Mutations at the interface of a nanobody with RibT

The target was the riboflavin biosynthesis protein RibT from Fructilactobacillus.

Target sequence, possibly a single domain of the protein: MLYKYRPEHEKVILGILTLTRRTEQVHYLPEELAWYADSKKRALYLWKDQFDNWAGVIGVEVTHHCLLVRKIILTPDAETYFNVFRILDNIRELYPNQPVIGTLQNQEVITRWERTTNE

Starting nanobody, numbered sequentially rather than by an antibody scheme: EVQLVESGGGLVQAGESLRLSCAASGSTSGISLWGWYRQPPGKQREGVAAINNNGMTSYAESVKGRFAISKANAKNTVYLQMNSLRPEDTAVYYCKVEKKYGAYWGQGTQVTVSS

Structure prediction before any mutation:
Amino acid sequence: MLYKYRPEHEKVILGILTLTRRTEQVHYLPEELAWYADSKKRALYLWKDQFDNWAGVIGVEVTHHCLLVRKIILTPDAETYFNVFRILDNIRELYPNQPVIGTLQNQEVITRWERTTNE
Amino acid sequence: EVQLVESGGGLVQAGESLRLSCAASGSTSGISLWGWYRQPPGKQREGVAAINNNGMTSYAESVKGRFAISKANAKNTVYLQMNSLRPEDTAVYYCKVEKKYGAYWGQGTQVTVSS
């Protein structure tokens, strides 16, 4: 389930970044948190998996026509299509009137998710 | 606003099967996860099986190959087929659904597996 980032979650983000060996992102975390907080169009979320573990960090930005998924960072055990598709389903529910798009790094999984969720 | 009612629990012998059902009512649009959880006697609640909107499933290692989760979208109902039951599967089984900002739980159904 997605939880909107709050200052008490900073230690959780650090733990996730450490487990994923993202040392550069750990270094710049204060600046990144400030950047997401500086606009109502940007949001940072934490992910709790189906076993109630903190397992992910998701960053999004509302653009002119789309909801841009800027990052999906999952712990190794949670790096599955099951979790990614749940995250994207939760994002679509939170932003129901905007097409979901990705970055160069994550667009392929977003395209796969869209193909499997057509009803 | 989502209400969940579990059914299908009971007393069975080891090696037998049970099928649990969970019917959802109320505001059922926007559900992102259907899941089964269990609480063994004197232990914390643990995840058993889950299914996404696109039909993908996830299982706890202890139940893989024995349990199968499925859903009937037209009935707003999820099922847990439990095969080759063991005494260790004895627990109260709970249904859960997740929406964008919340989770909803059923009241649970008792499953008891005797040796």

All structures and outcomes here were computed rather than measured, and real binding may differ.

The first variant, N54->R in the nanobody's CDR2, was predicted to stabilize the complex greatly. Asparagine had rested against target T116, whereas the longer arginine lay against target F85 and formed a salt bridge with D89. Pairing its charge while covering an aromatic ring apparently outweighed the nearness of the target's positive R92. This variant became the working design.

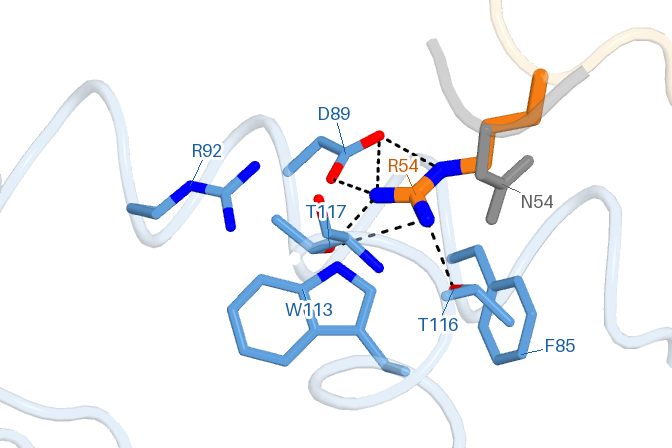
N54->R, with the old side chain in gray, the new one in orange, and target F85, D89, R92, W113, T116 and T117 in blue. Dashes in these pictures mark polar contacts in a single prediction; some don't hold up in repeat predictions, and the text doesn't count them.

L33->M + A50->E scored far below the working design and was dropped. In CDR1, L33 had touched target Q50, F82 and R86, while the binder's A50 sat against target Q50. The variant could not be placed reliably on the target. A charged glutamate may have fitted poorly in the space of an alanine, but its effect could not be separated from that of the methionine.

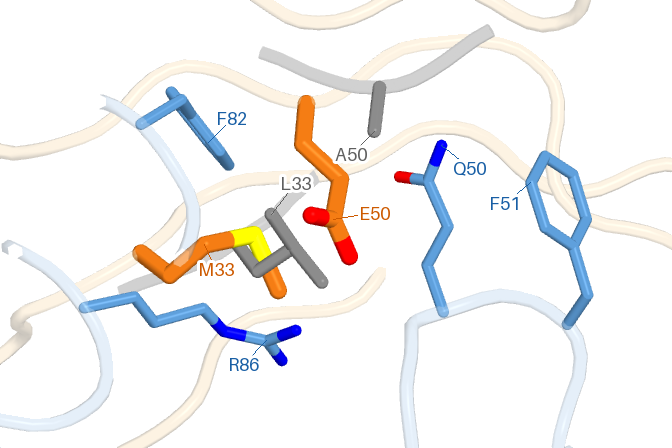
L33->M + A50->E, with target Q50, F51, F82 and R86.

R54->N + M56->Q + Y101->W was expected to be a much weaker binder and was not kept. R54 had engaged target F85 and D89, M56 had nestled against target Y81, F82 and F85, and Y101 in CDR3 had no consistent partner. The variant bound in a different orientation, with N54 hydrogen bonded to target D77, Q56 meeting target F51 and N53, and W101 against target Y81. Losing both the salt bridge and the hydrophobic methionine plausibly undermined the original arrangement.

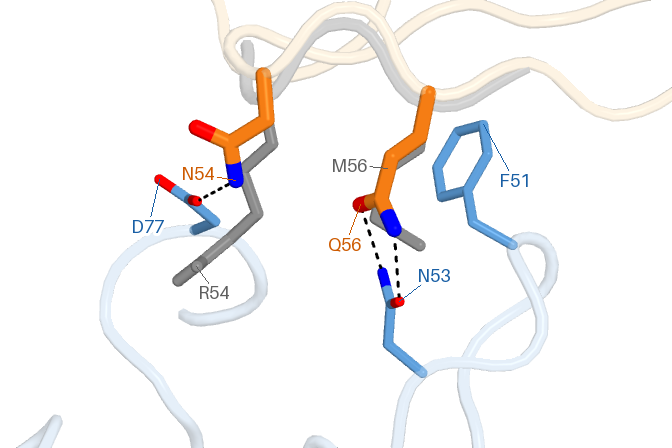
R54->N + M56->Q, with the old binder laid onto the new pose beside target F51, N53 and D77.

G102->Q scored about level with the working design. Glycine and glutamine alike only grazed target M1. The neighboring binder residue Y101 gained contact with target N90 and L94, including a hydrogen bond to the N90 backbone, but this brought no clear benefit, and G102 stayed.

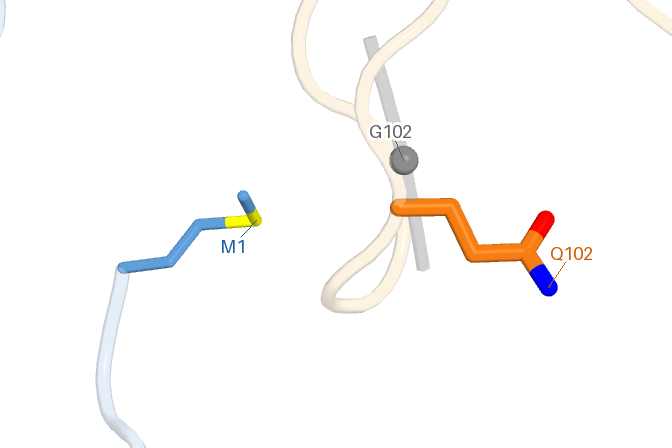
G102->Q beside target M1.

L33->F + N52->M + R54->S was predicted to destabilize the complex severely. L33 had lain against target Q50, F82 and R86, N52 against F82, and R54 against F85 and D89. No dependable structure emerged for the new contacts. Serine cannot replace arginine's reach or charge, which offered one explanation, although the larger residues at 33 and 52 might also have contributed. The working design was unchanged.

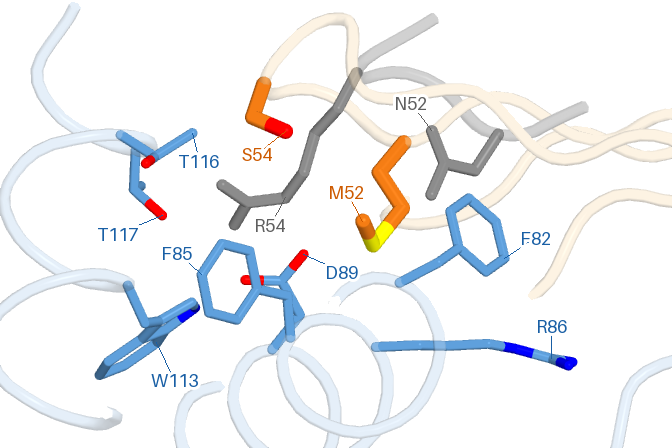
N52->M + R54->S, with target F82, F85, R86, D89, W113, T116 and T117.

L33->I + N52->L scored far below the working design and was set aside. I33 still met target F82 and R86 but no longer Q50, while L52 reached beyond target F82 to F85 and R86. Elsewhere, binder A50 and S58 lost their packing against target Q50, and binder Y37 shifted from target F51 to Q50. Binder R54 and K100 gained contacts with the target's W113 backbone and L94, respectively. This mixture of gains and losses did not readily explain so large a decline.

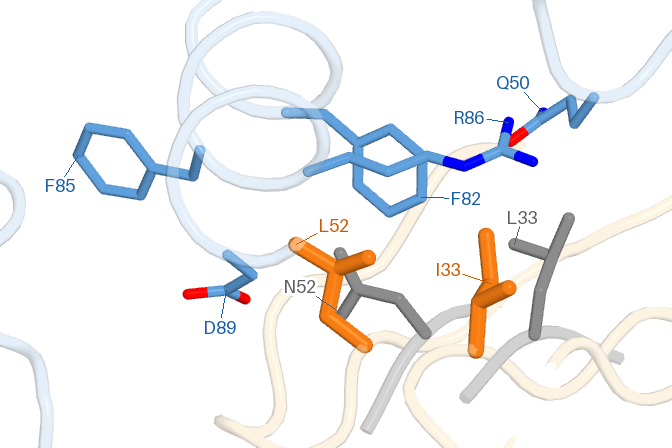
L33->I + N52->L, with target Q50, F82, F85, R86 and D89.

L33->F + N52->T + Y101->Q was expected to be a stronger binder. F33 kept leucine's partners, target Q50, F82 and R86, offering them a flat ring of the kind that suits aromatic and arginine neighbors. T52 touched target R86 as well as F82. Where Y101 had lacked a steady partner, Q101 lay against target N90 and hydrogen bonded to it.

Nearby, binder N53 and R54 gained hydrogen bonds to target N118 and the T116 backbone, and binder A50 moved from target Q50 to F82. Binder Y37 lost its contact with target F51, and binder K96 its salt bridge with target D52. No single mutation could be credited, and all three passed into the working design.

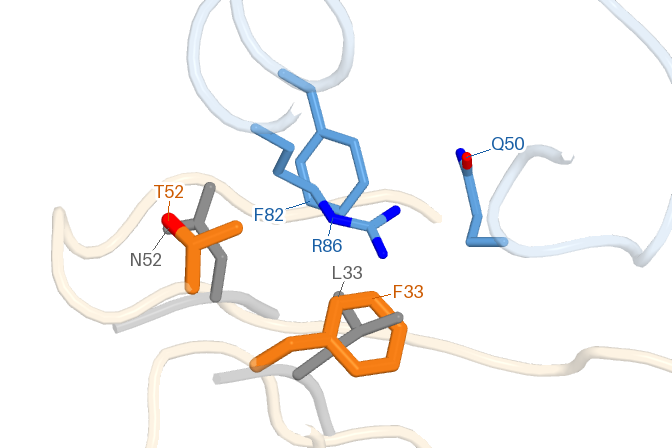
L33->F + N52->T, with target Q50, F82 and R86.

The reversion R54->N was predicted to destabilize the complex markedly. Arginine had covered target F85, paired with D89 and hydrogen bonded to the T116 backbone, whereas asparagine merely leaned on T116. The adjacent binder N53 also lost its hydrogen bonds to target N118 and E119, suggesting that arginine helped hold this stretch of CDR2 against the end of the target chain. R54 was retained.

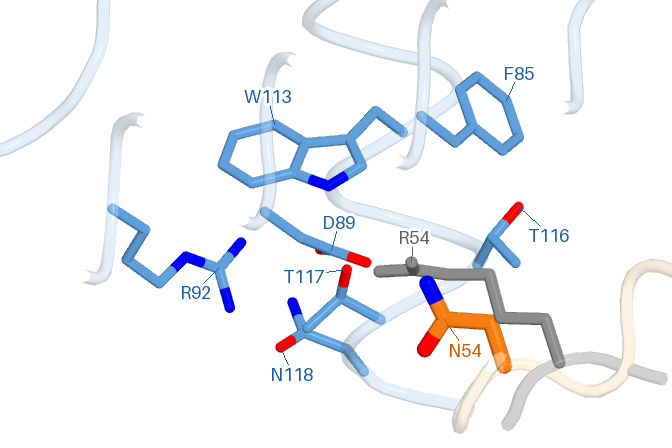
R54->N, with target F85, D89, R92, W113, T116, T117 and N118.

F33->H + G55->D + E98->A scored far below the working design and was discarded. F33 had fitted against target Q50, F82 and R86, G55 had brushed target E119, and E98 had touched target M1 and formed a salt bridge with R86. The variant's placement was too uncertain to interpret. A more polar ring and a missing carboxylate could both have loosened the hold on R86, while aspartate may have been repelled by E119.

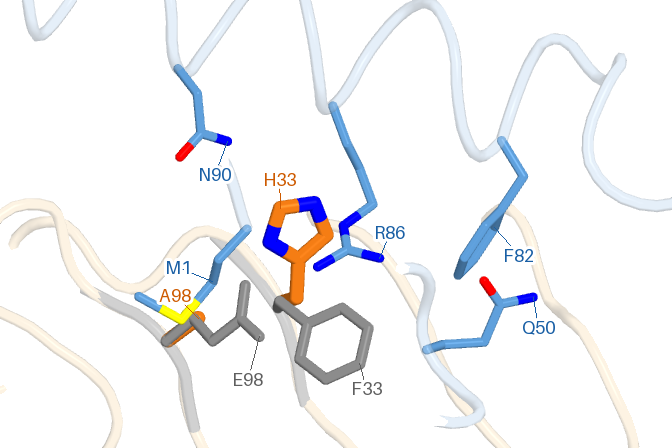
F33->H + E98->A, with the variant laid onto the earlier design's pose beside target M1, Q50, F82, R86 and N90.

With R54->N + Q101->E, the nanobody was expected to be a much weaker binder, and neither mutation was adopted. The changes removed the arginine that met target F85, D89 and T116, and put a charge on the residue that had hydrogen bonded to target N90. No trustworthy binding geometry was found. Since R54->N alone had already been very costly, the result said little about glutamate at 101.

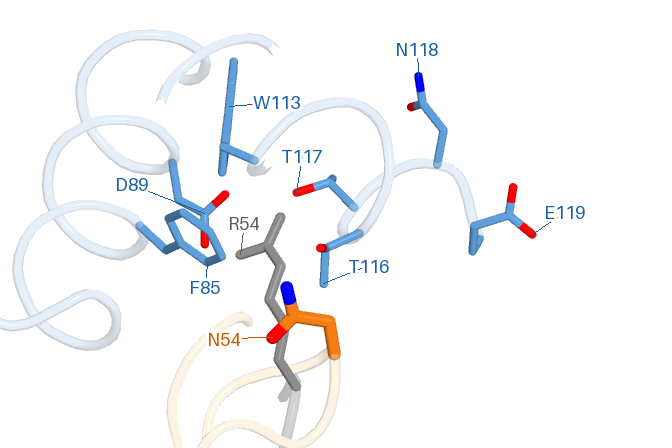
R54->N, with target F85, D89, W113 and T116 through E119.

S32->G + G102->Q was predicted to stabilize the complex, and both mutations joined the working design. S32 had made no lasting contact, but the backbone of G32 hydrogen bonded to target R86. Position 102 still only skimmed target M1. Glycine's flexibility may have let CDR1 present its backbone to R86. The earlier neutral result for G102->Q was consistent with this reading, although S32->G was not tested alone.

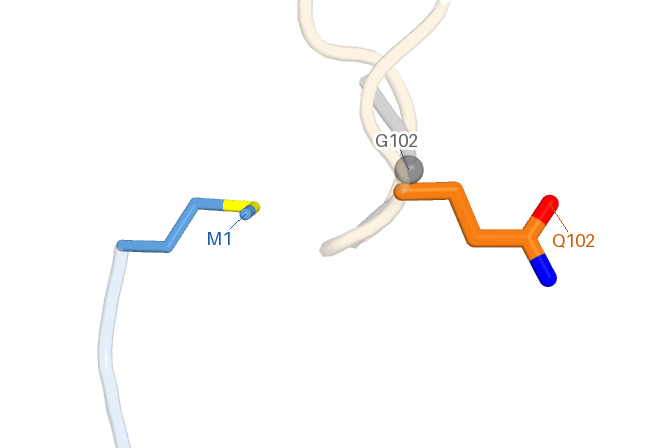
G102->Q next to target M1.

G32->Y + F33->L + G55->Q scored far below the working design and was not carried forward. Y32 lost the backbone hydrogen bond to target R86, and its ring made only glancing contact with D89, N90 and E93. L33 kept the same partners as phenylalanine, while Q55 lost even glycine's faint contact with target E119. Binder K100 gained contact with target E93. The missing bond to R86 was a plausible part of the cost, with the added bulk finding little to rest on.

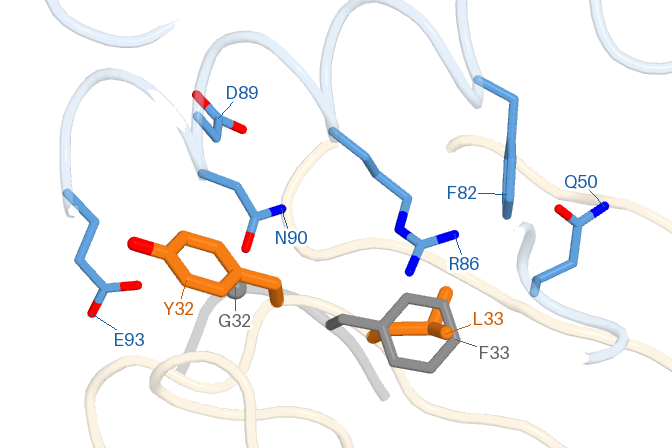
G32->Y + F33->L, with target Q50, F82, R86, D89, N90 and E93.

G55->R left the predicted stability essentially unchanged. Arginine lay against target E119, which glycine had scarcely reached, but formed no salt bridge with it. Contact with a chain terminus, often a mobile region, may have been worth too little to matter. The working design kept G55.

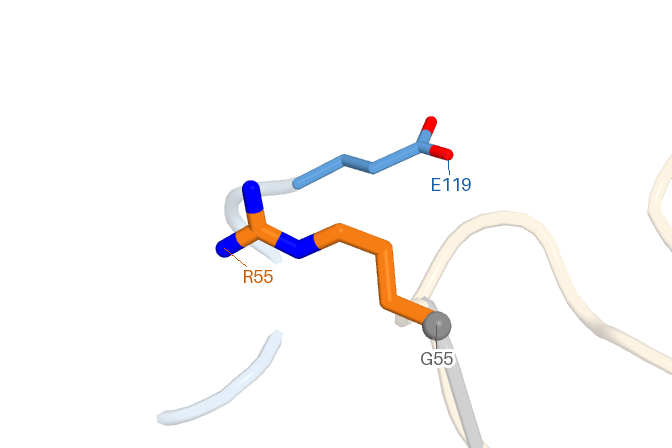
G55->R beside target E119.

N53->Y + R54->K + M56->F was expected to be a weaker binder and was passed over. Y53 exchanged asparagine's hydrogen bonds to target N118 and E119 for packing and a hydrogen bond with D89. K54 preserved the bonds to the target backbone at W113 and T116, but lacked arginine's contact with F85 and salt bridge with D89. F56 kept target F82 and F85 while trading Y81 for T116. Lysine thus reproduced only part of arginine's role here, though any of the mutations could have contributed to the decline.

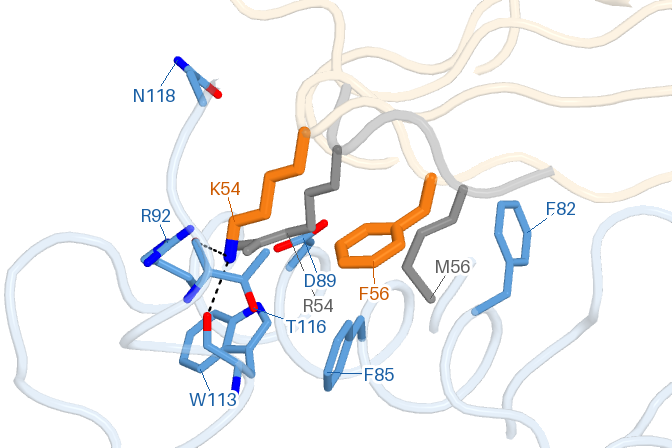
R54->K + M56->F, with target F82, F85, D89, R92, W113, T116 and N118.

G32->D + R54->T was predicted to destabilize the complex greatly and was rejected. D32 kept the backbone hydrogen bond to target R86 and added a salt bridge, but also brought its negative charge close to target D89 and E93. T54 gave up arginine's interactions and hardly reached target T116, and binder N53 again lost its bonds to target N118 and E119. The resemblance to R54->N suggested that losing arginine was enough to explain the result, leaving the net effect of aspartate uncertain.

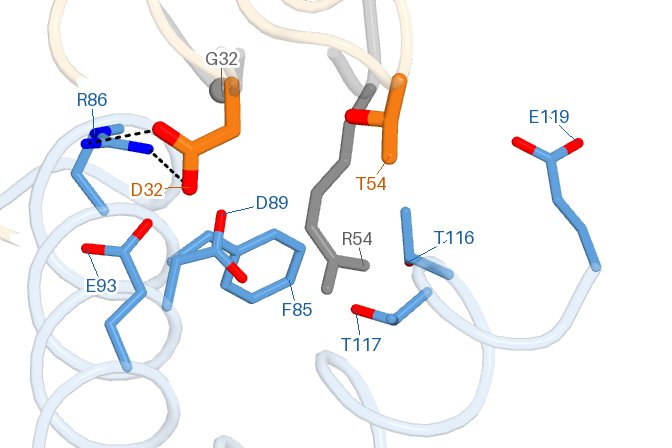
G32->D + R54->T, with target F85, R86, D89, E93, T116, T117 and E119.

T57->E + E98->I scored far below the working design, which stayed as it was. Position 57 made only marginal contact with target F82 before and after. I98 still touched target M1 but could not replace glutamate's salt bridge with R86. Binder N53, S58 and Q101 also lost contacts with target N118, Q50 and L94, respectively. Depriving R86 of its charged partner was the likeliest cause, though that mutation was not isolated.

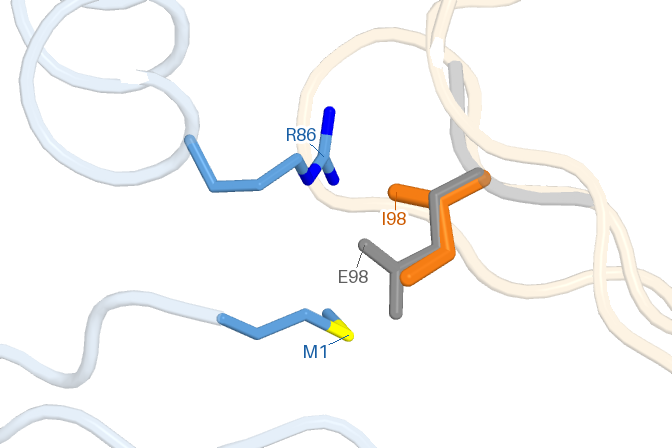
E98->I, with target M1 and R86.

The best design overall carried S32->G + L33->F + N52->T + N54->R + Y101->Q + G102->Q. It was expected to be a much stronger binder than the starting nanobody, and its interface was modelled with confidence.

Final sequence: EVQLVESGGGLVQAGESLRLSCAASGSTSGIGFWGWYRQPPGKQREGVAAITNRGMTSYAESVKGRFAISKANAKNTVYLQMNSLRPEDTAVYYCKVEKKQQAYWGQGTQVTVSS

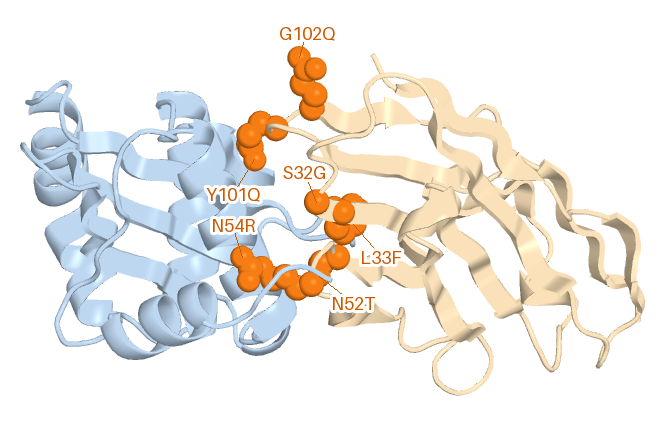
The whole final complex, with the target in pale blue, the binder in pale orange and the side chains that differ from the start as orange spheres.

The predictions favored a binder that covered the target's aromatic patch of Y81, F82 and F85 while pairing with the charges of R86 and D89. The clearest preference was for arginine at binder position 54, which combined packing on F85, a salt bridge to D89 and hydrogen bonds to the target backbone. It also appeared to support binder N53 against target N118 and E119.

The other preferences rested on combined mutations and were less certain. Over the aromatic patch, the favored binder had phenylalanine at 33, a small alanine at 50, a compact threonine at 52 and a flexible, hydrophobic methionine at 56. It met target R86 with the backbone of glycine at 32 and a glutamate at 98. Toward the edges, binder Y37 and S58 hydrogen bonded to target Q50, and glutamine at 101 lay against target N90 and L94 while bonding to the L2 backbone. Arginine at 55 and glutamine at 102 were tolerated without clear benefit of their own.

Above all, the predictions argued against replacing R54. They also disfavored combinations that removed the charge at 98, put leucine or methionine at 52, placed tyrosine or aspartate at 32, or brought polar or charged side chains into the packing positions 33, 50 and 56.